User: The target is a cupin domain-containing protein from an Armatimonadota bacterium.

Target sequence: MRKITLSELPESALPAETGTVLRRFTGGENLTLARITFAAGSVLPGHAHVNEQFTVVLEGTLRFVGKDGETTDVHAGEVMHLPPHVFHGATALTDATVLDVFAPVRADWGTPQAG

Starting nanobody, numbered sequentially along the chain: QVQLQESGGGLVQAGGSLRLSCAASERTFSIQTMGWFRQGPGKEREFAAAISWYEDMTYYADSVKGRFTISRDNDKNTVYLQMNSLKPDDTAVYYCAASWYDDLLEFKKEEFVDYWGQGTQVTVSS

Modelled complex:
């Protein structure tokens, strides 16, 4: 077993339509865990992936946007469940910090390296 | 709605080169992956190459790896396929494809393609 300190993981930008969205992540055999920070007003464009995703909002409020433009606001202490293949985008209504859990691992993100 | 328009197909001798282009009629931030599939005579359509629109990541089918290079020009909403060292077996209709999926590995499967072009013929003579 191994302790991982999230603040020591490399930070990289996610594609954003506007604003700034930053990612730090680590992966195991079956899961990827990511801390994502959003500057208020940032927009993460709609996308899909095969991975099932839970997004735990730790601070702030994130507005999820579905394929048909339907929105759901997720506040601190709440969780969005995104089944596999579900189209989703996100808008940060405030500065926001979330923890994303993906299964299976996000192999497309590669292996994080300490920075 | 996004429409994809291919160009650059034609007849070329074996060992030659061609460059295919695919222009998107409009660009939305939701298109995450673009690439190329091909369908040879009497064959099923197969994946050739893919590129991430926002990251510099590419993925190639084994049959074209080292000979084909995919690239993009985000300002022109265009992807390119540089095809070198062409063989008669590369003869096919080449289709531009785009997806909301941000995982290049899944793009190789047609069920994850959200938009298709009309196709452009490439013929490689002996």

Every structure and binding outcome here is computed, and none is measured.

Is T28N+S52G+M57L in the nanobody predicted to weaken binding?

Expert: No, it is predicted to strengthen it, and this variant becomes the incumbent. Positions 28 (CDR1) and 52 (CDR2) make no steady contact before or after, and Leu57, like methionine, only grazes target Asp108. The gain may be indirect: binder Asp103 leaves target Asp108, a like charge, to rest on His49 and hydrogen-bond to the Val50 backbone. Binder Trp53 also reaches target Pro15, though binder Gln32 loses its bond to target Gly46.

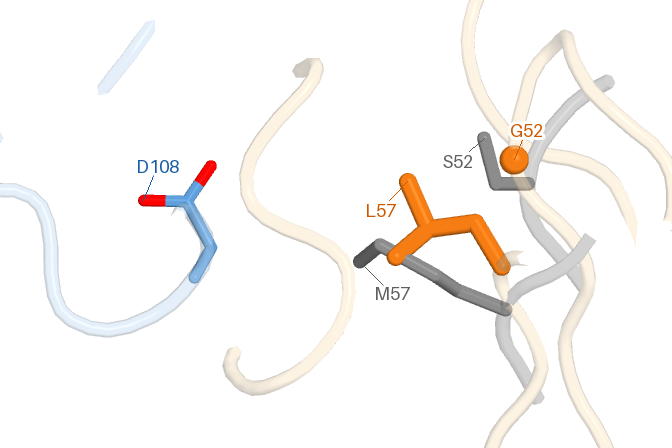
M57L and S52G with target Asp108, showing old side chains in gray, new ones in orange and target residues in blue. In every panel, a dashed line is a polar contact in that particular model; the description keeps to bonds found in a majority of the models.

User: What is the expected affinity change for F29Y+Y54E+F112L?

Expert: A predicted decrease. Tyr29 keeps phenylalanine's contacts with target Glu17 and Pro45, but Glu54 in CDR2 loses tyrosine's packing on target Pro15, and Leu112 in CDR3 hardly reaches target Val50 and His85. Aromatic rings probably cover these surfaces better. Binder Asp103 also slips back against target Asp108.

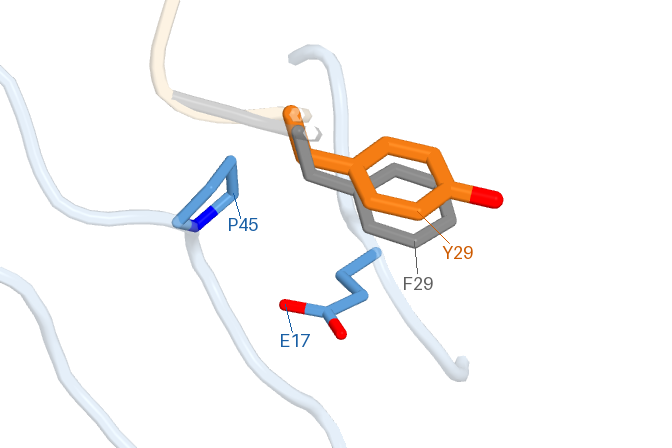
F29Y with target Glu17 and Pro45.

User: Is F29M+D102S+L104D a stronger binder?

Expert: No, it is predicted to be far weaker. Asp102, in CDR3, forms a salt bridge with target Arg106 and pairs backbone to backbone with Ala48. Serine hydrogen-bonds to target Arg106 and Asp108 but loses both original interactions, a plausible cause. Met29 keeps phenylalanine's partners, while Asp104 gives up leucine's light touch on target Asp108. A new salt bridge from binder Glu55 to target Arg23 does not appear to compensate.

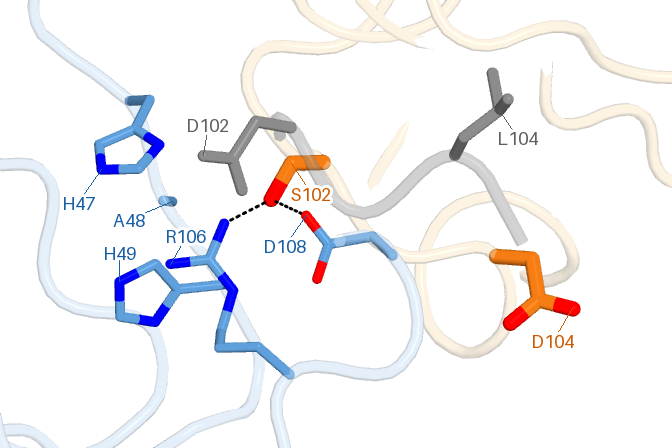
D102S and L104D with target His47, Ala48, His49, Arg106 and Asp108.

User: Rank F29V+Y54K+Y101L against the incumbent: which binds more strongly?

Expert: The incumbent, by a wide predicted margin. The variant cannot be placed reliably, so its contacts are unknown. It removes aromatic rings from every CDR, including Tyr101, which lies against target Ala48, His49 and His85 and hydrogen-bonds to His85. Leucine has neither the flat face nor the polar tip, though the blame may be shared.

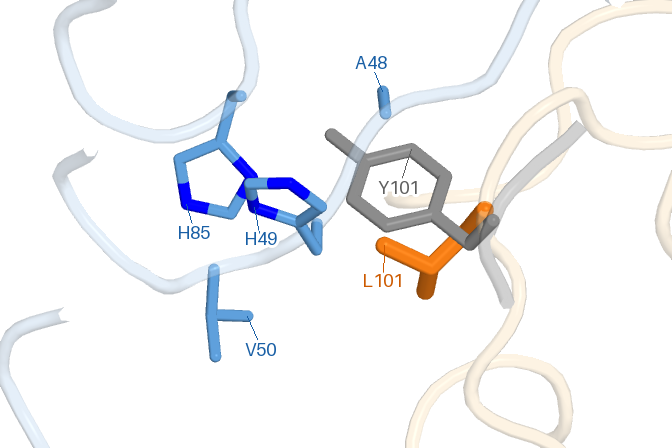
Y101L with target Ala48, His49, Val50 and His85.

User: Would L57F+Y101F be preferred over the incumbent for engaging the target?

Expert: No, the incumbent is predicted to bind far better, and the variant has no dependable pose. Phe101 keeps the ring but lacks the hydroxyl, suggesting that the hydrogen bond to target His85 matters. However, a bulky Phe57, where leucine only brushes target Asp108, could also contribute.

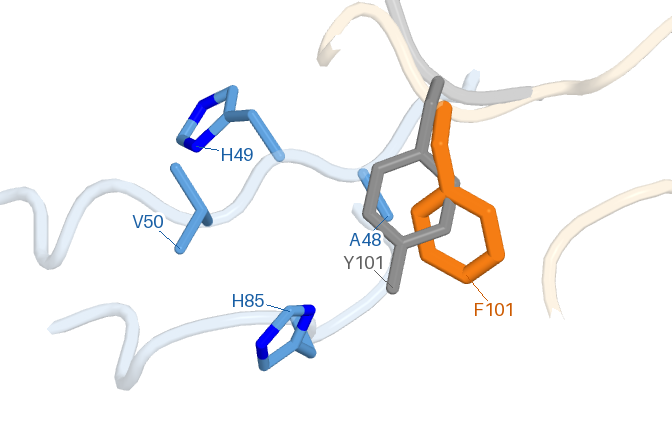
Y101F with target Ala48, His49, Val50 and His85.

User: Does F29V+L105I weaken binding?

Expert: Yes, greatly, according to the prediction. Val29 still meets target Glu17 and Pro45, and position 105 in CDR3 has no steady contact either way, so the direct contacts explain little. Elsewhere, binder Trp53 leaves target Pro15 as Glu55 moves in, and binder Asp103 trades target His49 and Val50 for Asp108. The new side chains, both beta-branched, may alter the loops' shapes.

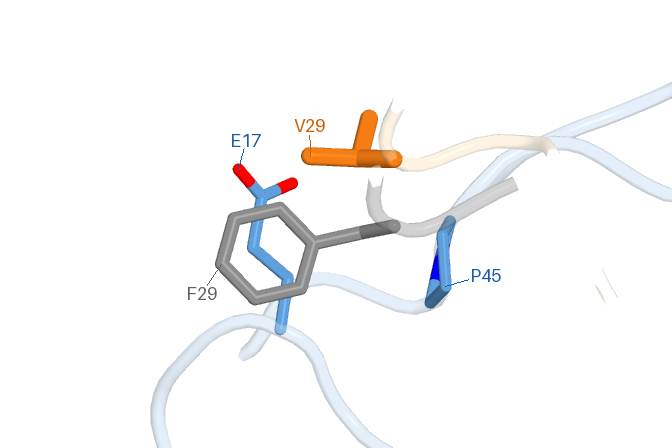
F29V with target Glu17 and Pro45.

User: How is affinity expected to change with S30Y+D102S+F112S?

Expert: It is expected to drop sharply, with no trustworthy pose. Ser30 in CDR1 hydrogen-bonds to the target's Gly46 backbone and sits against Phe87, where tyrosine may be too large. Ser102 gives up the charge that pairs with target Arg106, and Ser112 removes the ring covering target Val50 and His85.

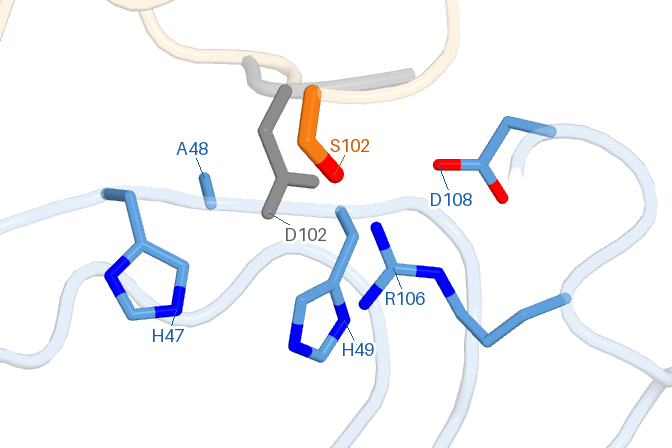
D102S, overlaid on the incumbent's pose, with target His47, Ala48, His49, Arg106 and Asp108.

User: Does W100S+D102E+L105F make a stronger binder?

Expert: No, the prediction is a much weaker one whose placement is uncertain. Trp100 in CDR3 rests on target Lys67 and Phe87 while its backbone bonds to Ala48, and serine offers little of that surface. Glu102 keeps the charge, but its extra length may misalign it with target Arg106. Phe105 adds bulk where there was no steady contact.

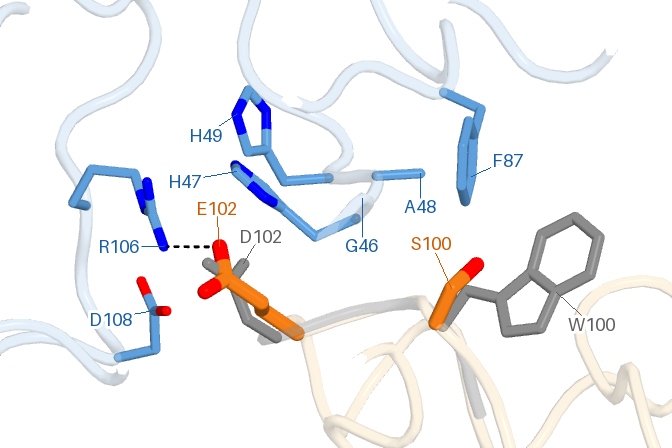
D102E and W100S with target Gly46, His47, Ala48, His49, Phe87, Arg106 and Asp108.

User: Which ranks higher for binding, W53F+Y101D or the incumbent?

Expert: The incumbent is predicted to bind much more strongly. Asp101 keeps a hydrogen bond to target His85 but loses His49, and the smaller Phe53 no longer reaches target Pro15. Binder Asp102 also loses its salt bridge, and Asp103 shifts from target His49 and Val50 to His85. A bond from position 101 to His85 seems insufficient by itself.

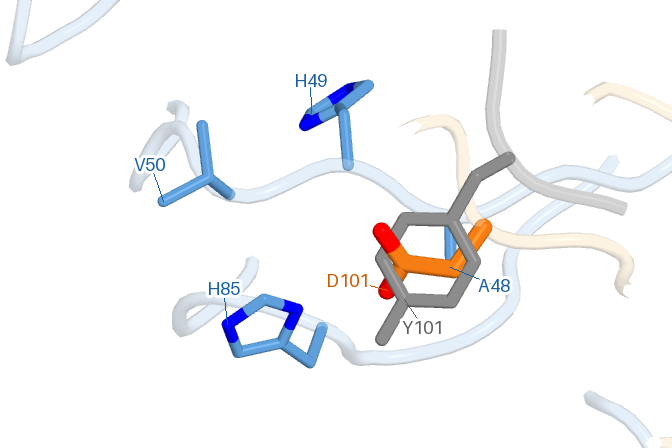
Y101D with target Ala48, His49, Val50 and His85.

User: Would W100P+Y101L be a better choice for engaging the target?

Expert: No, predicted binding is far poorer, and no convincing pose emerges. Both central CDR3 aromatics go, with their packing on target Lys67, Phe87, His49 and His85. Proline also lacks an amide hydrogen and constrains the chain, which could disturb the backbone pairing with target Ala48.

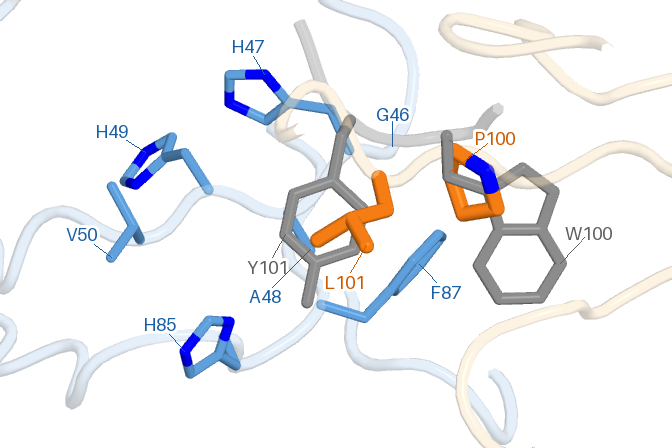
W100P and Y101L with target Gly46, His47, Ala48, His49, Val50, His85 and Phe87.

User: Does T33V+D103S+K108T+F112Y weaken binding?

Expert: No, modelled binding strengthens, and all four substitutions carry forward. Ser103 gives up aspartate's contacts with target His49 and Val50 and settles against Asp108, now without like-charge repulsion. That relief is a plausible reason, though no variant isolates it. Tyr112 keeps a ring on target Val50 and His85, while binder positions 33 and 108 remain without steady contacts. The improvement comes despite binder Trp53 leaving target Pro15.

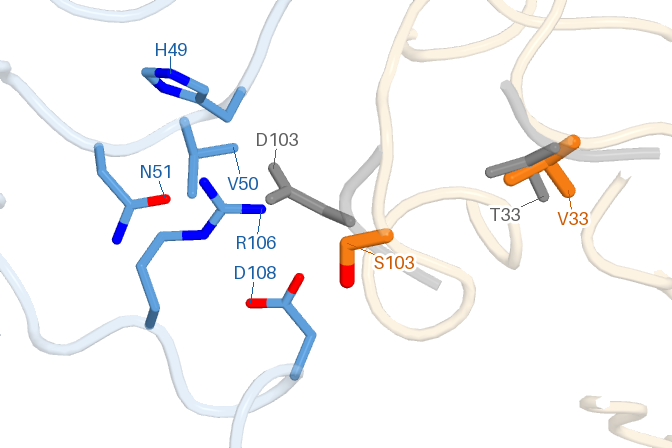
D103S and T33V with target His49, Val50, Asn51, Arg106 and Asp108.

User: What affinity change is expected for Y101L+D102M+S103G+L105I?

Expert: A large predicted decrease from the new incumbent, without a reliable pose. Leu101 cannot hydrogen-bond to target His85 through its side chain, and Met102 cannot form the salt bridge to target Arg106. Gly103 removes the side chain resting on target Asp108 and may loosen CDR3. Ile105 replaces a leucine that now lies against target Ala107 and Asp108.

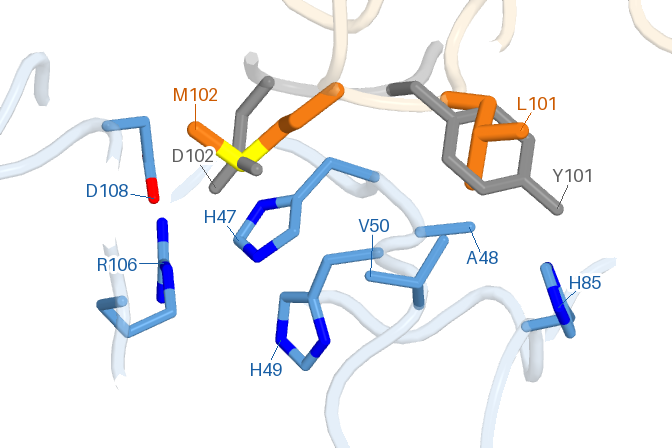
D102M and Y101L with target His47, Ala48, His49, Val50, His85, Arg106 and Asp108.

User: Is F29L+Y101E+S103G+E106A a stronger binder?

Expert: No, it is computed to be far weaker. Leu29 and Glu101 retain their predecessors' partners, and Glu101 even adds a hydrogen bond to the target's Val50 backbone. But Gly103 loses target Asp108, and both Ala106 and binder Tyr112 lose target Val50. The extra hydrogen bonding may not repay the lost packing and the cost of partly burying a charge.

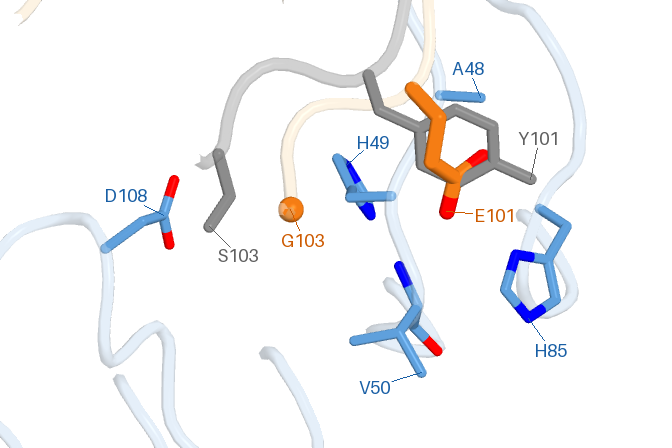
Y101E and S103G with target Ala48, His49, Val50, His85 and Asp108.

User: How does F29L+Y101D+D102F+S103I rank against the incumbent?

Expert: The incumbent is far ahead in predicted binding, and the variant has no well-defined position. Leu29 and Asp101 remove rings from target Pro45 and His85 respectively. Phe102 and Ile103 put large hydrophobic groups where small polar ones face target Arg106 and Asp108, probably a poor match for that charged patch.

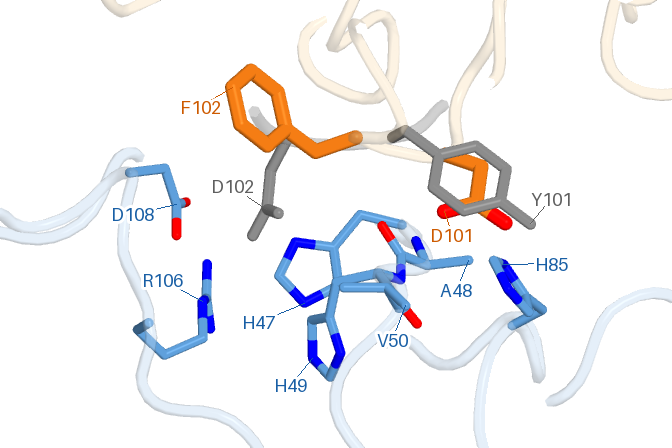
Y101D and D102F with target His47, Ala48, His49, Val50, His85, Arg106 and Asp108.

User: Would L105R+V113I be preferred for engaging the target?

Expert: Yes, it is predicted to bind better and becomes the incumbent. The contacts do not explain why: Arg105 only skims target Ala107, whereas leucine lies against Ala107 and Asp108, and binder position 113 has no steady contact before or after. A positive charge might suit this acidic CDR3 near target Asp108, but no salt bridge to that residue appears.

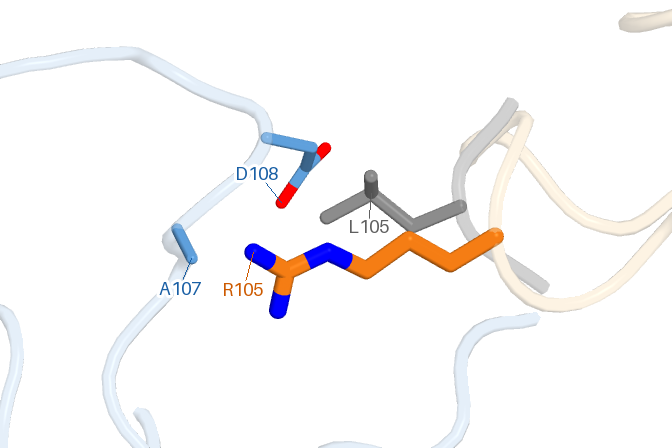
L105R with target Ala107 and Asp108.

User: Does F29N+W100V+D102T weaken binding?

Expert: Yes, predicted binding falls steeply, and the pose is unresolved. Asn29 removes the ring on target Glu17 and Pro45, Val100 offers target Lys67 and Phe87 much less surface, and Thr102 has no charge to pair with target Arg106. Any of these could contribute.

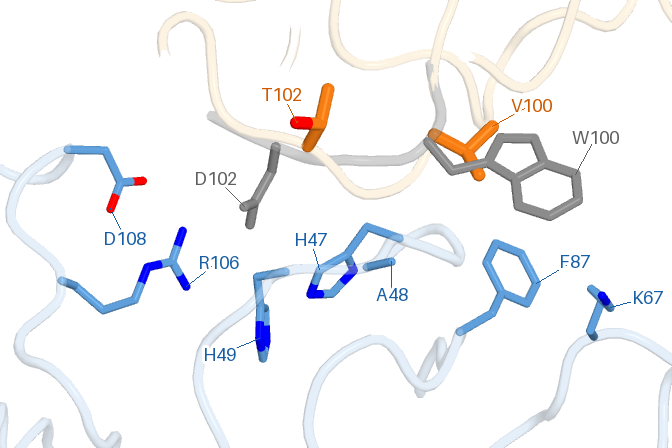
D102T and W100V, overlaid on the incumbent's pose, with target His47, Ala48, His49, Lys67, Phe87, Arg106 and Asp108.

User: Which design is best overall, and what does this target want?

Expert: The best carries T28N+T33V+S52G+M57L+D103S+L105R+K108T+F112Y+V113I. It has a confidently modelled interface and is predicted to bind far better than the start.

Final sequence: QVQLQESGGGLVQAGGSLRLSCAASERNFSIQVMGWFRQGPGKEREFAAAIGWYEDLTYYADSVKGRFTISRDNDKNTVYLQMNSLKPDDTAVYYCAASWYDSLREFTKEEYIDYWGQGTQVTVSS

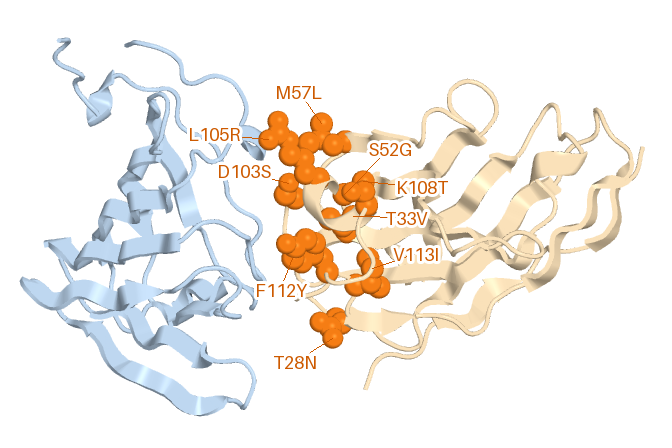
The final complex, with the target pale blue, the binder pale orange and side chains that differ from the start as orange spheres.

The predictions favor an intact CDR3 core: Trp100 covering target Lys67 and Phe87, Tyr101 supplying both a ring and a hydrogen bond to target His85, and Asp102 pairing with target Arg106. The backbones of binder positions 100 and 102 bond to target Ala48. Every variant altering this core fares far worse, although each carries several substitutions.

Around it, they favor aromatics at binder positions 29 (phenylalanine, on target Glu17 and Pro45), 54 (on Pro15) and 112 (on Val50 and His85). Small, neutral serines suit position 30, by target Gly46, and position 103, by target Asp108, while binder Glu106 stays against target Val50. Arginine is accepted at binder position 105, for reasons that remain unclear.

The predictions argue against shrinking those aromatics, replacing Asp102, or putting glycine or a bulky hydrophobic residue at position 103, and they hint that further negative charge beside target Asp108 is best avoided.